A minibinder for a hydrogenase maturation protease

The target is a hydrogenase maturation protease from Bacteria division WOR-3, possibly a single domain of it: MTILLCGLGNRGRGDDGFGPYVIDHIEHRDHIILMDCALSVENYLNKIVDYRPDLIIFFDTIQKEGQKPVLLREEEMLDNVSISLSTHNLPLRAVYDYLKELSQAAVWLYGVPSHSYEQLTPETIKRAERVVSVFNSLDSQNKINIIDLYETLSTTLK

The starting design is a minibinder of 66 residues: MTAKEYKKLAGTLKKLINKYHNLAKASTSKTKKQTYYNRTMIHVLLLADKRRGVEAQLAAKGLKLN

A model of the two together, with the target as the first chain:
Amino acid sequence: MTILLCGLGNRGRGDDGFGPYVIDHIEHRDHIILMDCALSVENYLNKIVDYRPDLIIFFDTIQKEGQKPVLLREEEMLDNVSISLSTHNLPLRAVYDYLKELSQAAVWLYGVPSHSYEQLTPETIKRAERVVSVFNSLDSQNKINIIDLYETLSTTLK
Amino acid sequence: MTAKEYKKLAGTLKKLINKYHNLAKASTSKTKKQTYYNRTMIHVLLLADKRRGVEAQLAAKGLKLN
């Protein structure tokens, strides 16, 4: 099972650096592909498809006041119309449609609220480090179960 | 558009999507690669728009696209 982890957001804008922070701190593994797409996910969609991943997880910041962190799978992403990816030119729906047409991967979004655009807040760092721990604790010799991964990653939302 | 018309269009669009994706992948020119990528995206978005339109029409009648 090949997992592609994609960080979205601006490293220089506080909590908007959540995605890049997660990608920077996850250890390299044979079955985990790490990509920092910054603000330009549209420039990476072809490369994402060419890796032929089984699971794609986007880590990004949500532009919704009072929103709790979420982990959305597949069409759940489309049902949340207020969610916007950290990109200049493509809405979430277009990214999702592209990946579903050209890849067989499951597509997930891990979204966190921003509490500051001037610095990474302690809450955001603590959550990012819990997410990092989930992936760094995966046994490289064991088969990854997608249901167990969803449940384990979901514990980081609290 | 009818479900039959959609399925014919979808077949054509999927062939074009795969064609342009493969041309983008094979291109060594940055300009040609971007051109083929943009064509891939345009056809993907058209296909998705038409699919959603037909699905909405069928759902209003209690039907699904098979």

The site is largely helical. The target's Val49, Ala94, Tyr98 and Leu102 offer nonpolar surface, interspersed with Asn46, Arg93 and the acidic Glu42, Asp50, Asp97 and Glu101. The binder meets it with two helices. Each round mutates the incumbent, the best design so far, and is compared with it. All structures and binding changes described here are computed predictions, not experimental observations.

The first round tries I17S. Against the incumbent, this variant is predicted to lose on affinity. Ile17, in the binder's first helix, rests against the target's Leu102, whereas the serine variant cannot be placed reliably on the target. A small, polar side chain is probably a poor partner for leucine.

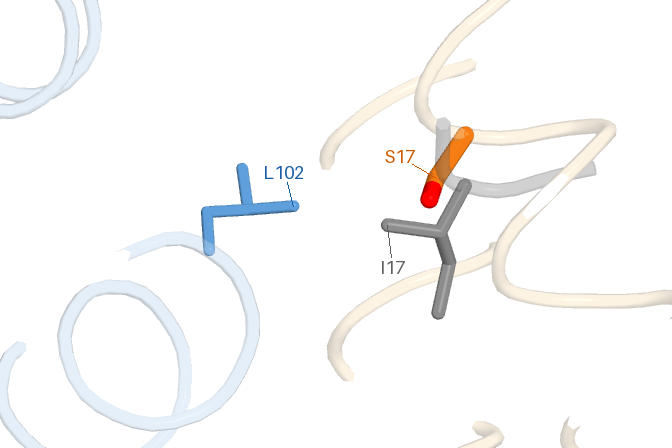
I17S beside the target's Leu102, with the old side chain in gray, the new one in orange and target residues in blue. Each close-up shows one of several predicted models, with close polar atoms joined by dashes; the text goes by what most predictions agree on, which may be fewer bonds.

Judged against the incumbent, H21E+L46F confers essentially no change in predicted binding. The binder's His21 hydrogen-bonds to the target's Asn46 and Asp50 and touches Val49 and Leu102; Glu21 makes no lasting contact. On the second helix, Phe46 reaches the target's Glu42, Leu90 and Ala94, where Leu46 had no regular partner. Gain may offset loss, but the binder also sits differently, and neither mutation is carried forward.

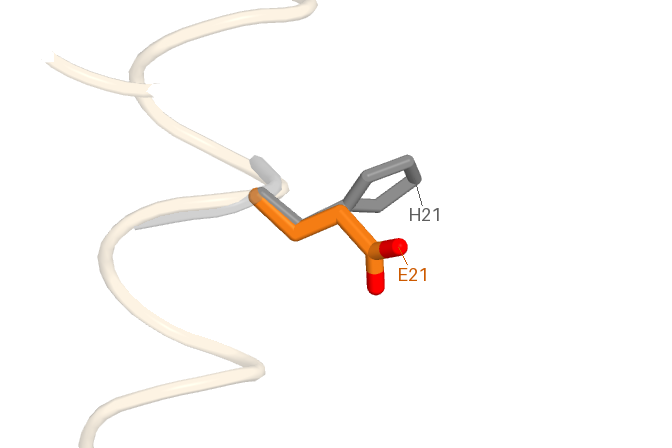
H21E, with the old binder laid onto the new pose and no target residue near enough to draw.

With I17K+A48S, the binder is expected to hold the target more loosely. The pair replaces Ile17, against the target's Leu102, with a charged residue, and adds a hydroxyl to Ala48, which lies against the target's Asp97. No dependable pose emerges. The result fits a need for nonpolar contact at position 17, though either mutation could be responsible.

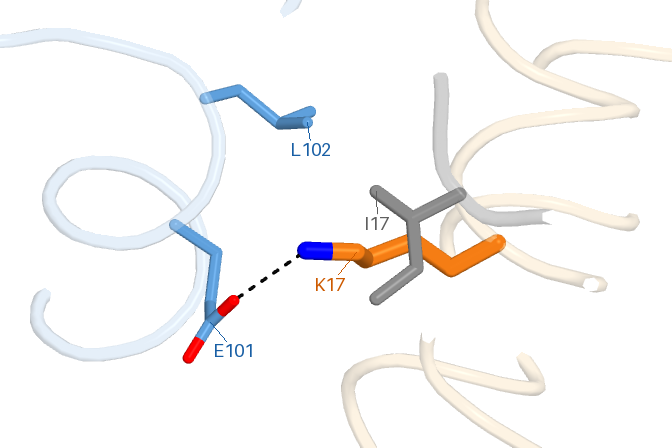
I17K near the target's Glu101 and Leu102.

Incorporating Y37W+V44L is predicted to reduce affinity. In the second helix, Tyr37 hydrogen-bonds to the backbone of the target's Glu42 and contacts Glu42, Asn46 and Tyr98, while Val44 lies against Asp97 and Glu101. Both replacements are larger, and the variant's placement is uncertain. Crowding is plausible, but this round cannot assign it to either position.

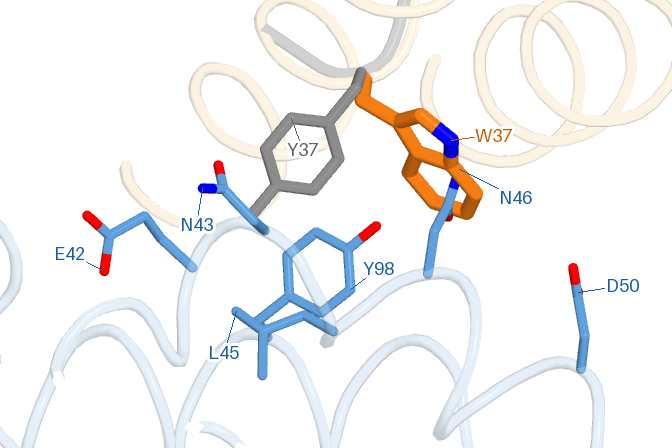
Y37W, laid onto the earlier pose, among target residues including Glu42, Asn46 and Tyr98.

Against the incumbent, the T40V variant loses on computed affinity. The binder's Thr40 sits against the target's Tyr98, and with valine the complex is no longer modelled with confidence. The side chains have nearly the same shape, so the hydroxyl may matter, although Thr40 shows no hydrogen bond to the target that would explain why.

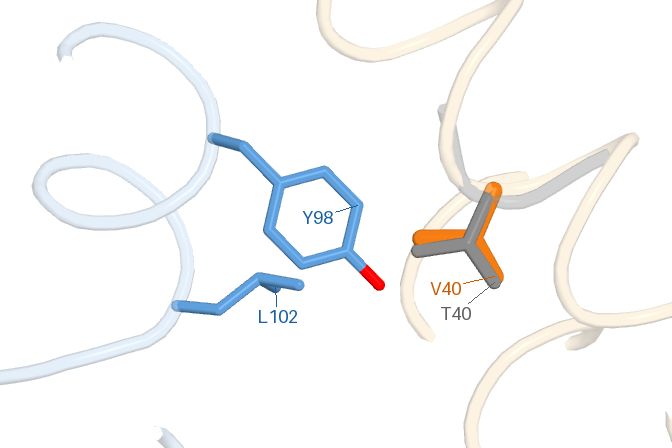
T40V with the target's Tyr98 and Leu102.

Judged against the incumbent, Y37F confers greatly improved predicted binding. Removing the hydroxyl gives up the hydrogen bond to the target's Glu42 backbone and the contact with Asn46. The ring stays against Glu42 and Tyr98 and now meets the target's Leu45, while the binder's Met41 gains contact with Ala94. It appears that settling against nonpolar surface is worth more here than a hydrogen bond, which must repay the cost of stripping water from both partners. The Y37F variant becomes the incumbent.

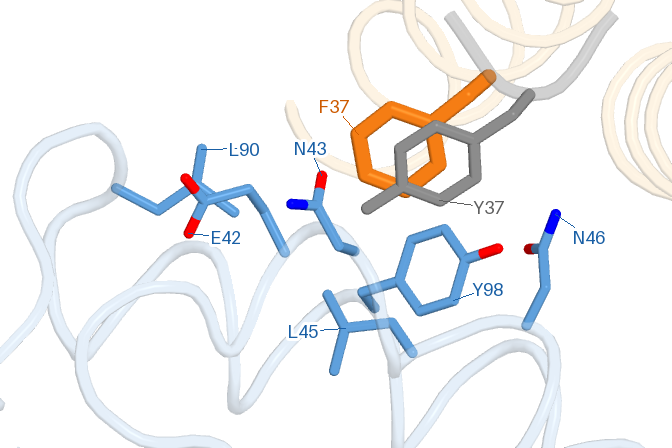
Y37F among target residues including Glu42, Leu45, Asn46 and Tyr98.

With A48L, the binder is expected to hold the target far more loosely. Ala48 brings only a methyl group up against the target's Asp97, and the leucine variant finds no reliable pose. The second helix probably runs too close to the target here to admit a bulky, greasy group beside a carboxylate.

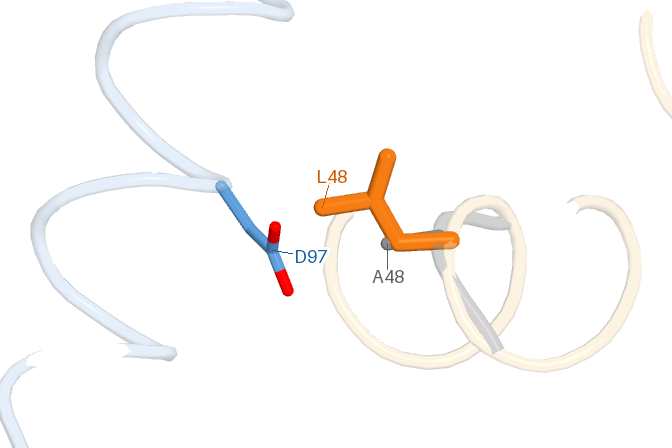
A48L, laid onto the earlier pose, beside the target's Asp97.

Incorporating K25R+M41I is predicted to reduce affinity sharply. Arg25 keeps the contact and salt bridge that the binder's Lys25 makes with the target's Asp50. Met41, however, spans the target's Leu90, Ala94 and Tyr98, and the shorter, branched Ile41 reaches only Tyr98. That lost reach is the likelier cause, although the mutations are not tested separately.

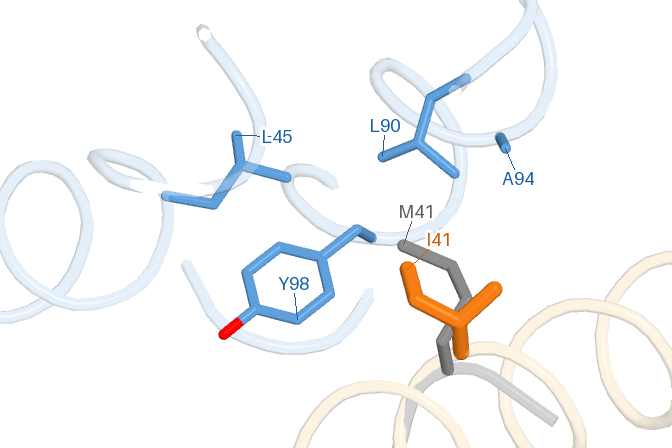
M41I with the target's Leu45, Leu90, Ala94 and Tyr98.

Against the incumbent, the H21L variant loses heavily on predicted affinity. In this incumbent His21 contacts the target's Val49 and Leu102, which might seem to invite leucine, yet the variant cannot be positioned with confidence. Histidine's flat, polar ring may better suit a spot that also borders the target's Asn46 and Asp50. The earlier tie with Glu21 involved a second mutation and another pose, so it says little about this arrangement.

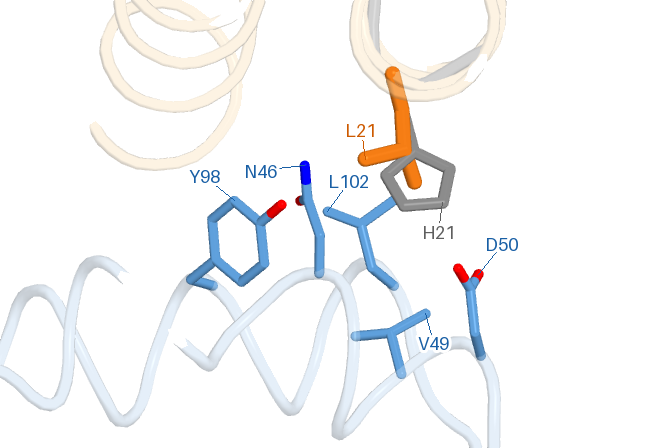
H21L, laid onto the earlier pose, near the target's Asn46, Val49, Asp50, Tyr98 and Leu102.

Judged against the incumbent, V44L alone confers greatly diminished binding in the prediction. Val44 fits against the target's Asp97 and Glu101, and lengthening it by one carbon leaves no trustworthy pose. Space seems to be tight here. This mutation might also account for the loss with Y37W+V44L, which leaves the effect of tryptophan unresolved.

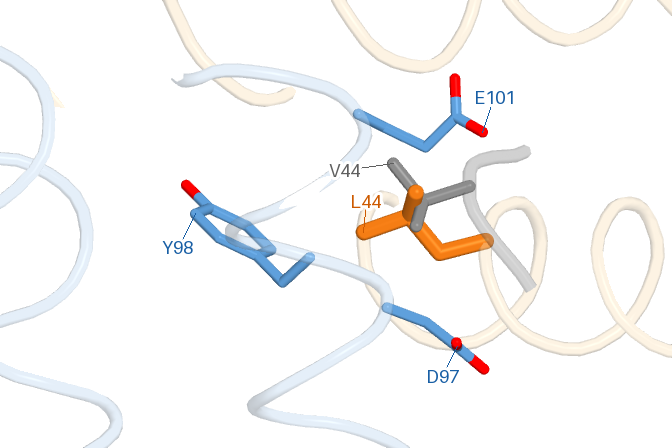
V44L with the target's Asp97, Tyr98 and Glu101.

With K14D, the binder is expected to hold the target much more loosely. Lys14, on the first helix, touches the target's Glu101, while the aspartate variant has no well-defined placement. Trading a long, positive side chain for a short, negative one probably introduces repulsion from this acidic part of the site.

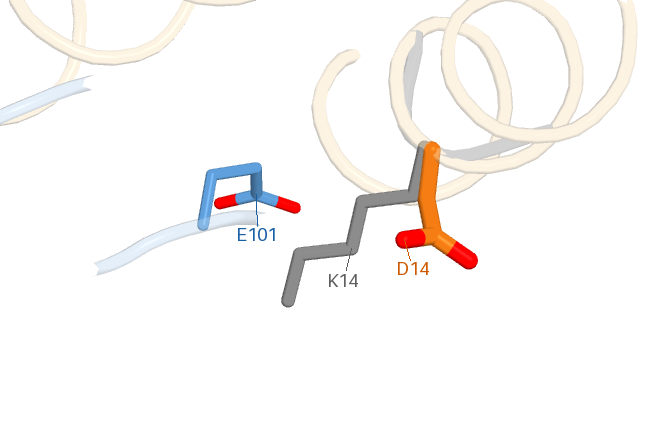
K14D, laid onto the earlier pose, near the target's Glu101.

Incorporating L47K is predicted to boost affinity substantially. The binder's Leu47 lies against the target's Glu101 but cannot answer its charge. Lys47 keeps the contact and adds a salt bridge, while the binder's Lys14 loses touch with that glutamate. Lysine likely suits the position because it combines a hydrocarbon stem for packing with a positive tip for the carboxylate. L47K joins Y37F in the incumbent.

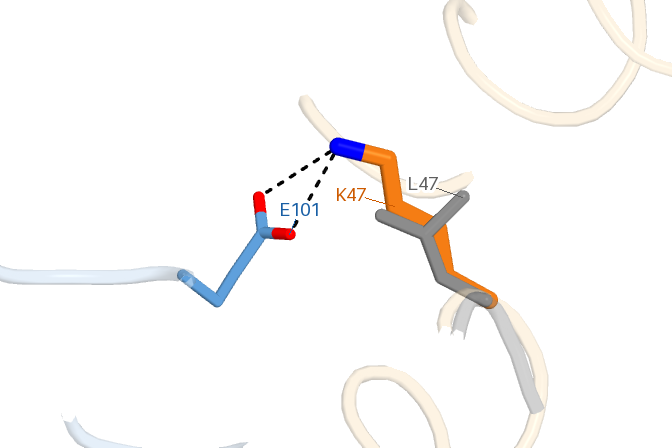
L47K beside the target's Glu101.

Against the incumbent, the N18D+D49E variant wins on predicted affinity. Binder position 18 only grazes the target's Leu102 before and after, and binder position 49 has no persistent partner with either side chain. Elsewhere, His21 loses contact with the target's Val49, Phe37 with Glu42, and Lys25 no longer nestles against Asp50, though their salt bridge remains. The contacts do not explain the gain, and neither mutation can be credited alone. Both are carried forward.

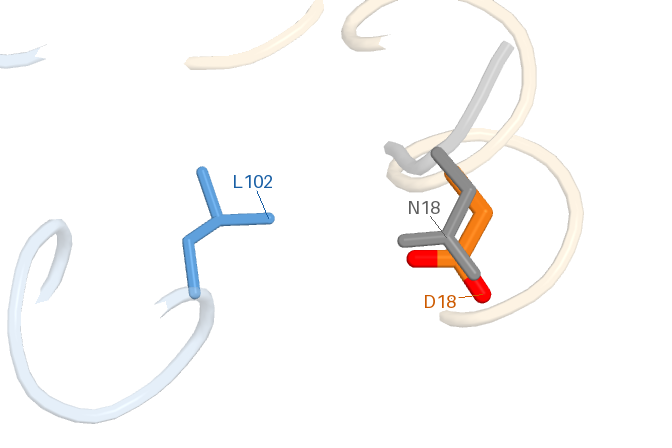
N18D near the target's Leu102.

Judged against the incumbent, the reversion F37Y confers greatly diminished predicted binding. Phe37 lies against the target's Leu45 and Tyr98; Tyr37 leaves both and touches Asn46 instead. The binder's Lys25 regains its packing with Asp50, evidently without compensating. This mirrors Y37F and supports the inference that the hydroxyl keeps the ring from its nonpolar seat.

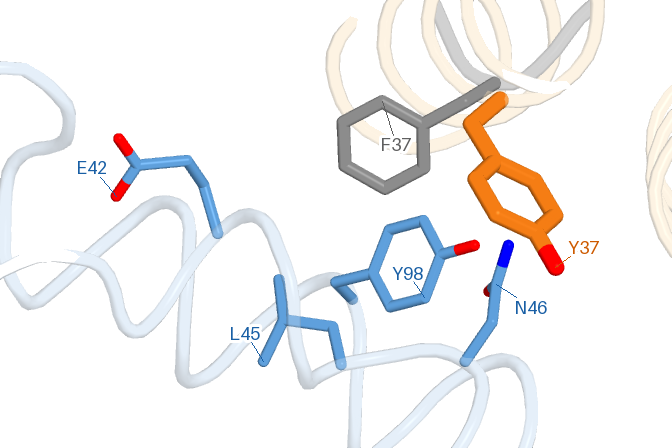
F37Y with the target's Glu42, Leu45, Asn46 and Tyr98.

With F37M+L45H, the binder is expected to hold the target far more loosely. Met37 keeps the contact with the target's Tyr98 but misses the target's Leu45. The binder's own Leu45 rests on the target's Ala94, whereas His45 finds no consistent partner. The pose shifts, and the binder's Val44 parts from Tyr98. Both mutations give up nonpolar contact, so either or both may be responsible.

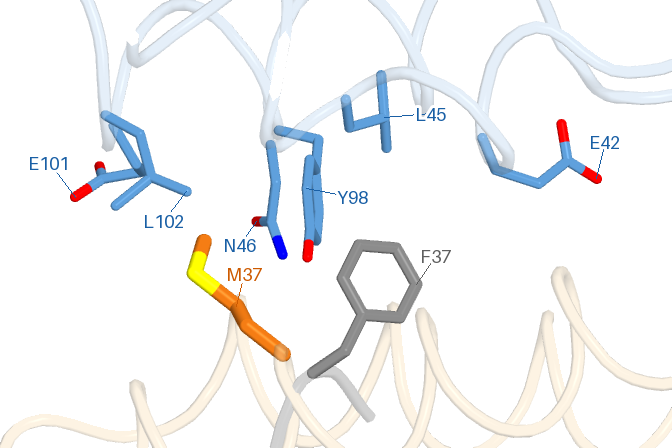
F37M among target residues including Glu42, Leu45, Asn46 and Tyr98.

Incorporating V44Y+K47R is predicted to reduce affinity steeply. Val44 sits against the target's Asp97, Tyr98 and Glu101, but the binder now adopts a different pose, with Tyr44 against Leu90, Pro91 and Ala94. Arg47 makes no stable contact, so the salt bridge to Glu101 is gone. As with V44L, bulk at position 44 may be incompatible with the original fit; arginine's own effect cannot be separated from the move.

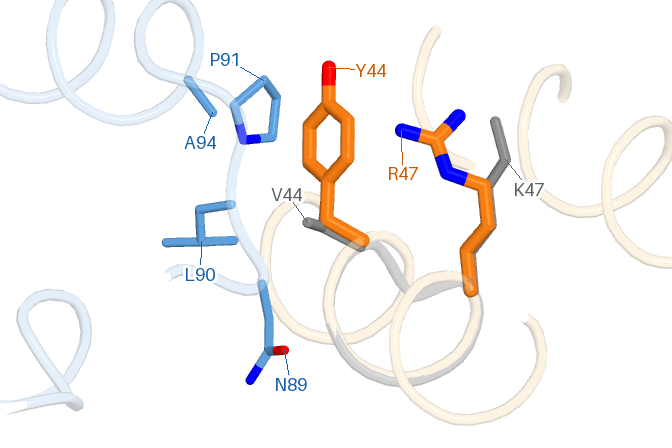
V44Y+K47R, with the old binder laid onto the new pose, near the target's Asn89, Leu90, Pro91 and Ala94.

The best design overall carries N18D+Y37F+L47K+D49E. Its interface is modelled with confidence, and its predicted binding is far better than that of the starting design: MTAKEYKKLAGTLKKLIDKYHNLAKASTSKTKKQTYFNRTMIHVLLKAEKRRGVEAQLAAKGLKLN

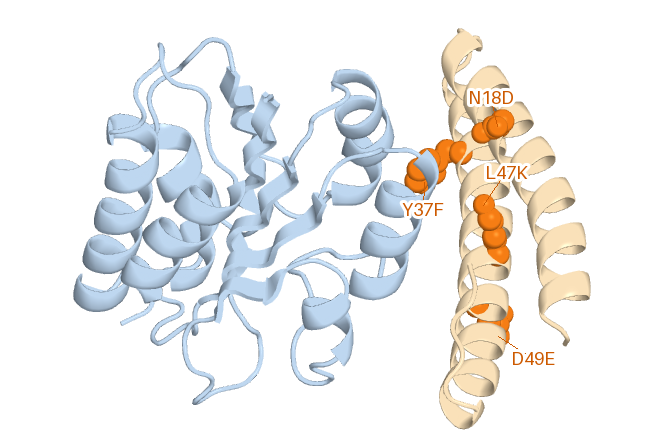
The final complex, with the target in pale blue, the binder in pale orange and the side chains that differ from the start as orange spheres.

The predictions favor a closely fitted nonpolar center around the target's Tyr98, flanked by positive charges. On the binder's second helix, they favor phenylalanine at 37 against the target's Leu45 and Tyr98, with threonine retained at 40. Methionine at 41, reaching Leu90, and leucine at 45, on Ala94, also appear useful, though each is changed only as part of a pair. Positions 44 and 48, facing Asp97, do best with compact valine and alanine. On the first helix, isoleucine at 17 and histidine at 21 cover the target's Leu102.

Around this center, the favored design pairs Lys47 with the target's Glu101, Lys25 with Asp50 and Arg52 with Asp97, the last despite the like charge of the target's nearby Arg93. Of these salt bridges, only that of Lys47 is tested by a single mutation. Asp18 and Glu49 are favored together, for no evident structural reason. The predictions argue against a ring hydroxyl at 37, added bulk at 44 or 48, a small polar residue at 17, aspartate at 14, and making positions 21 or 40 purely aliphatic.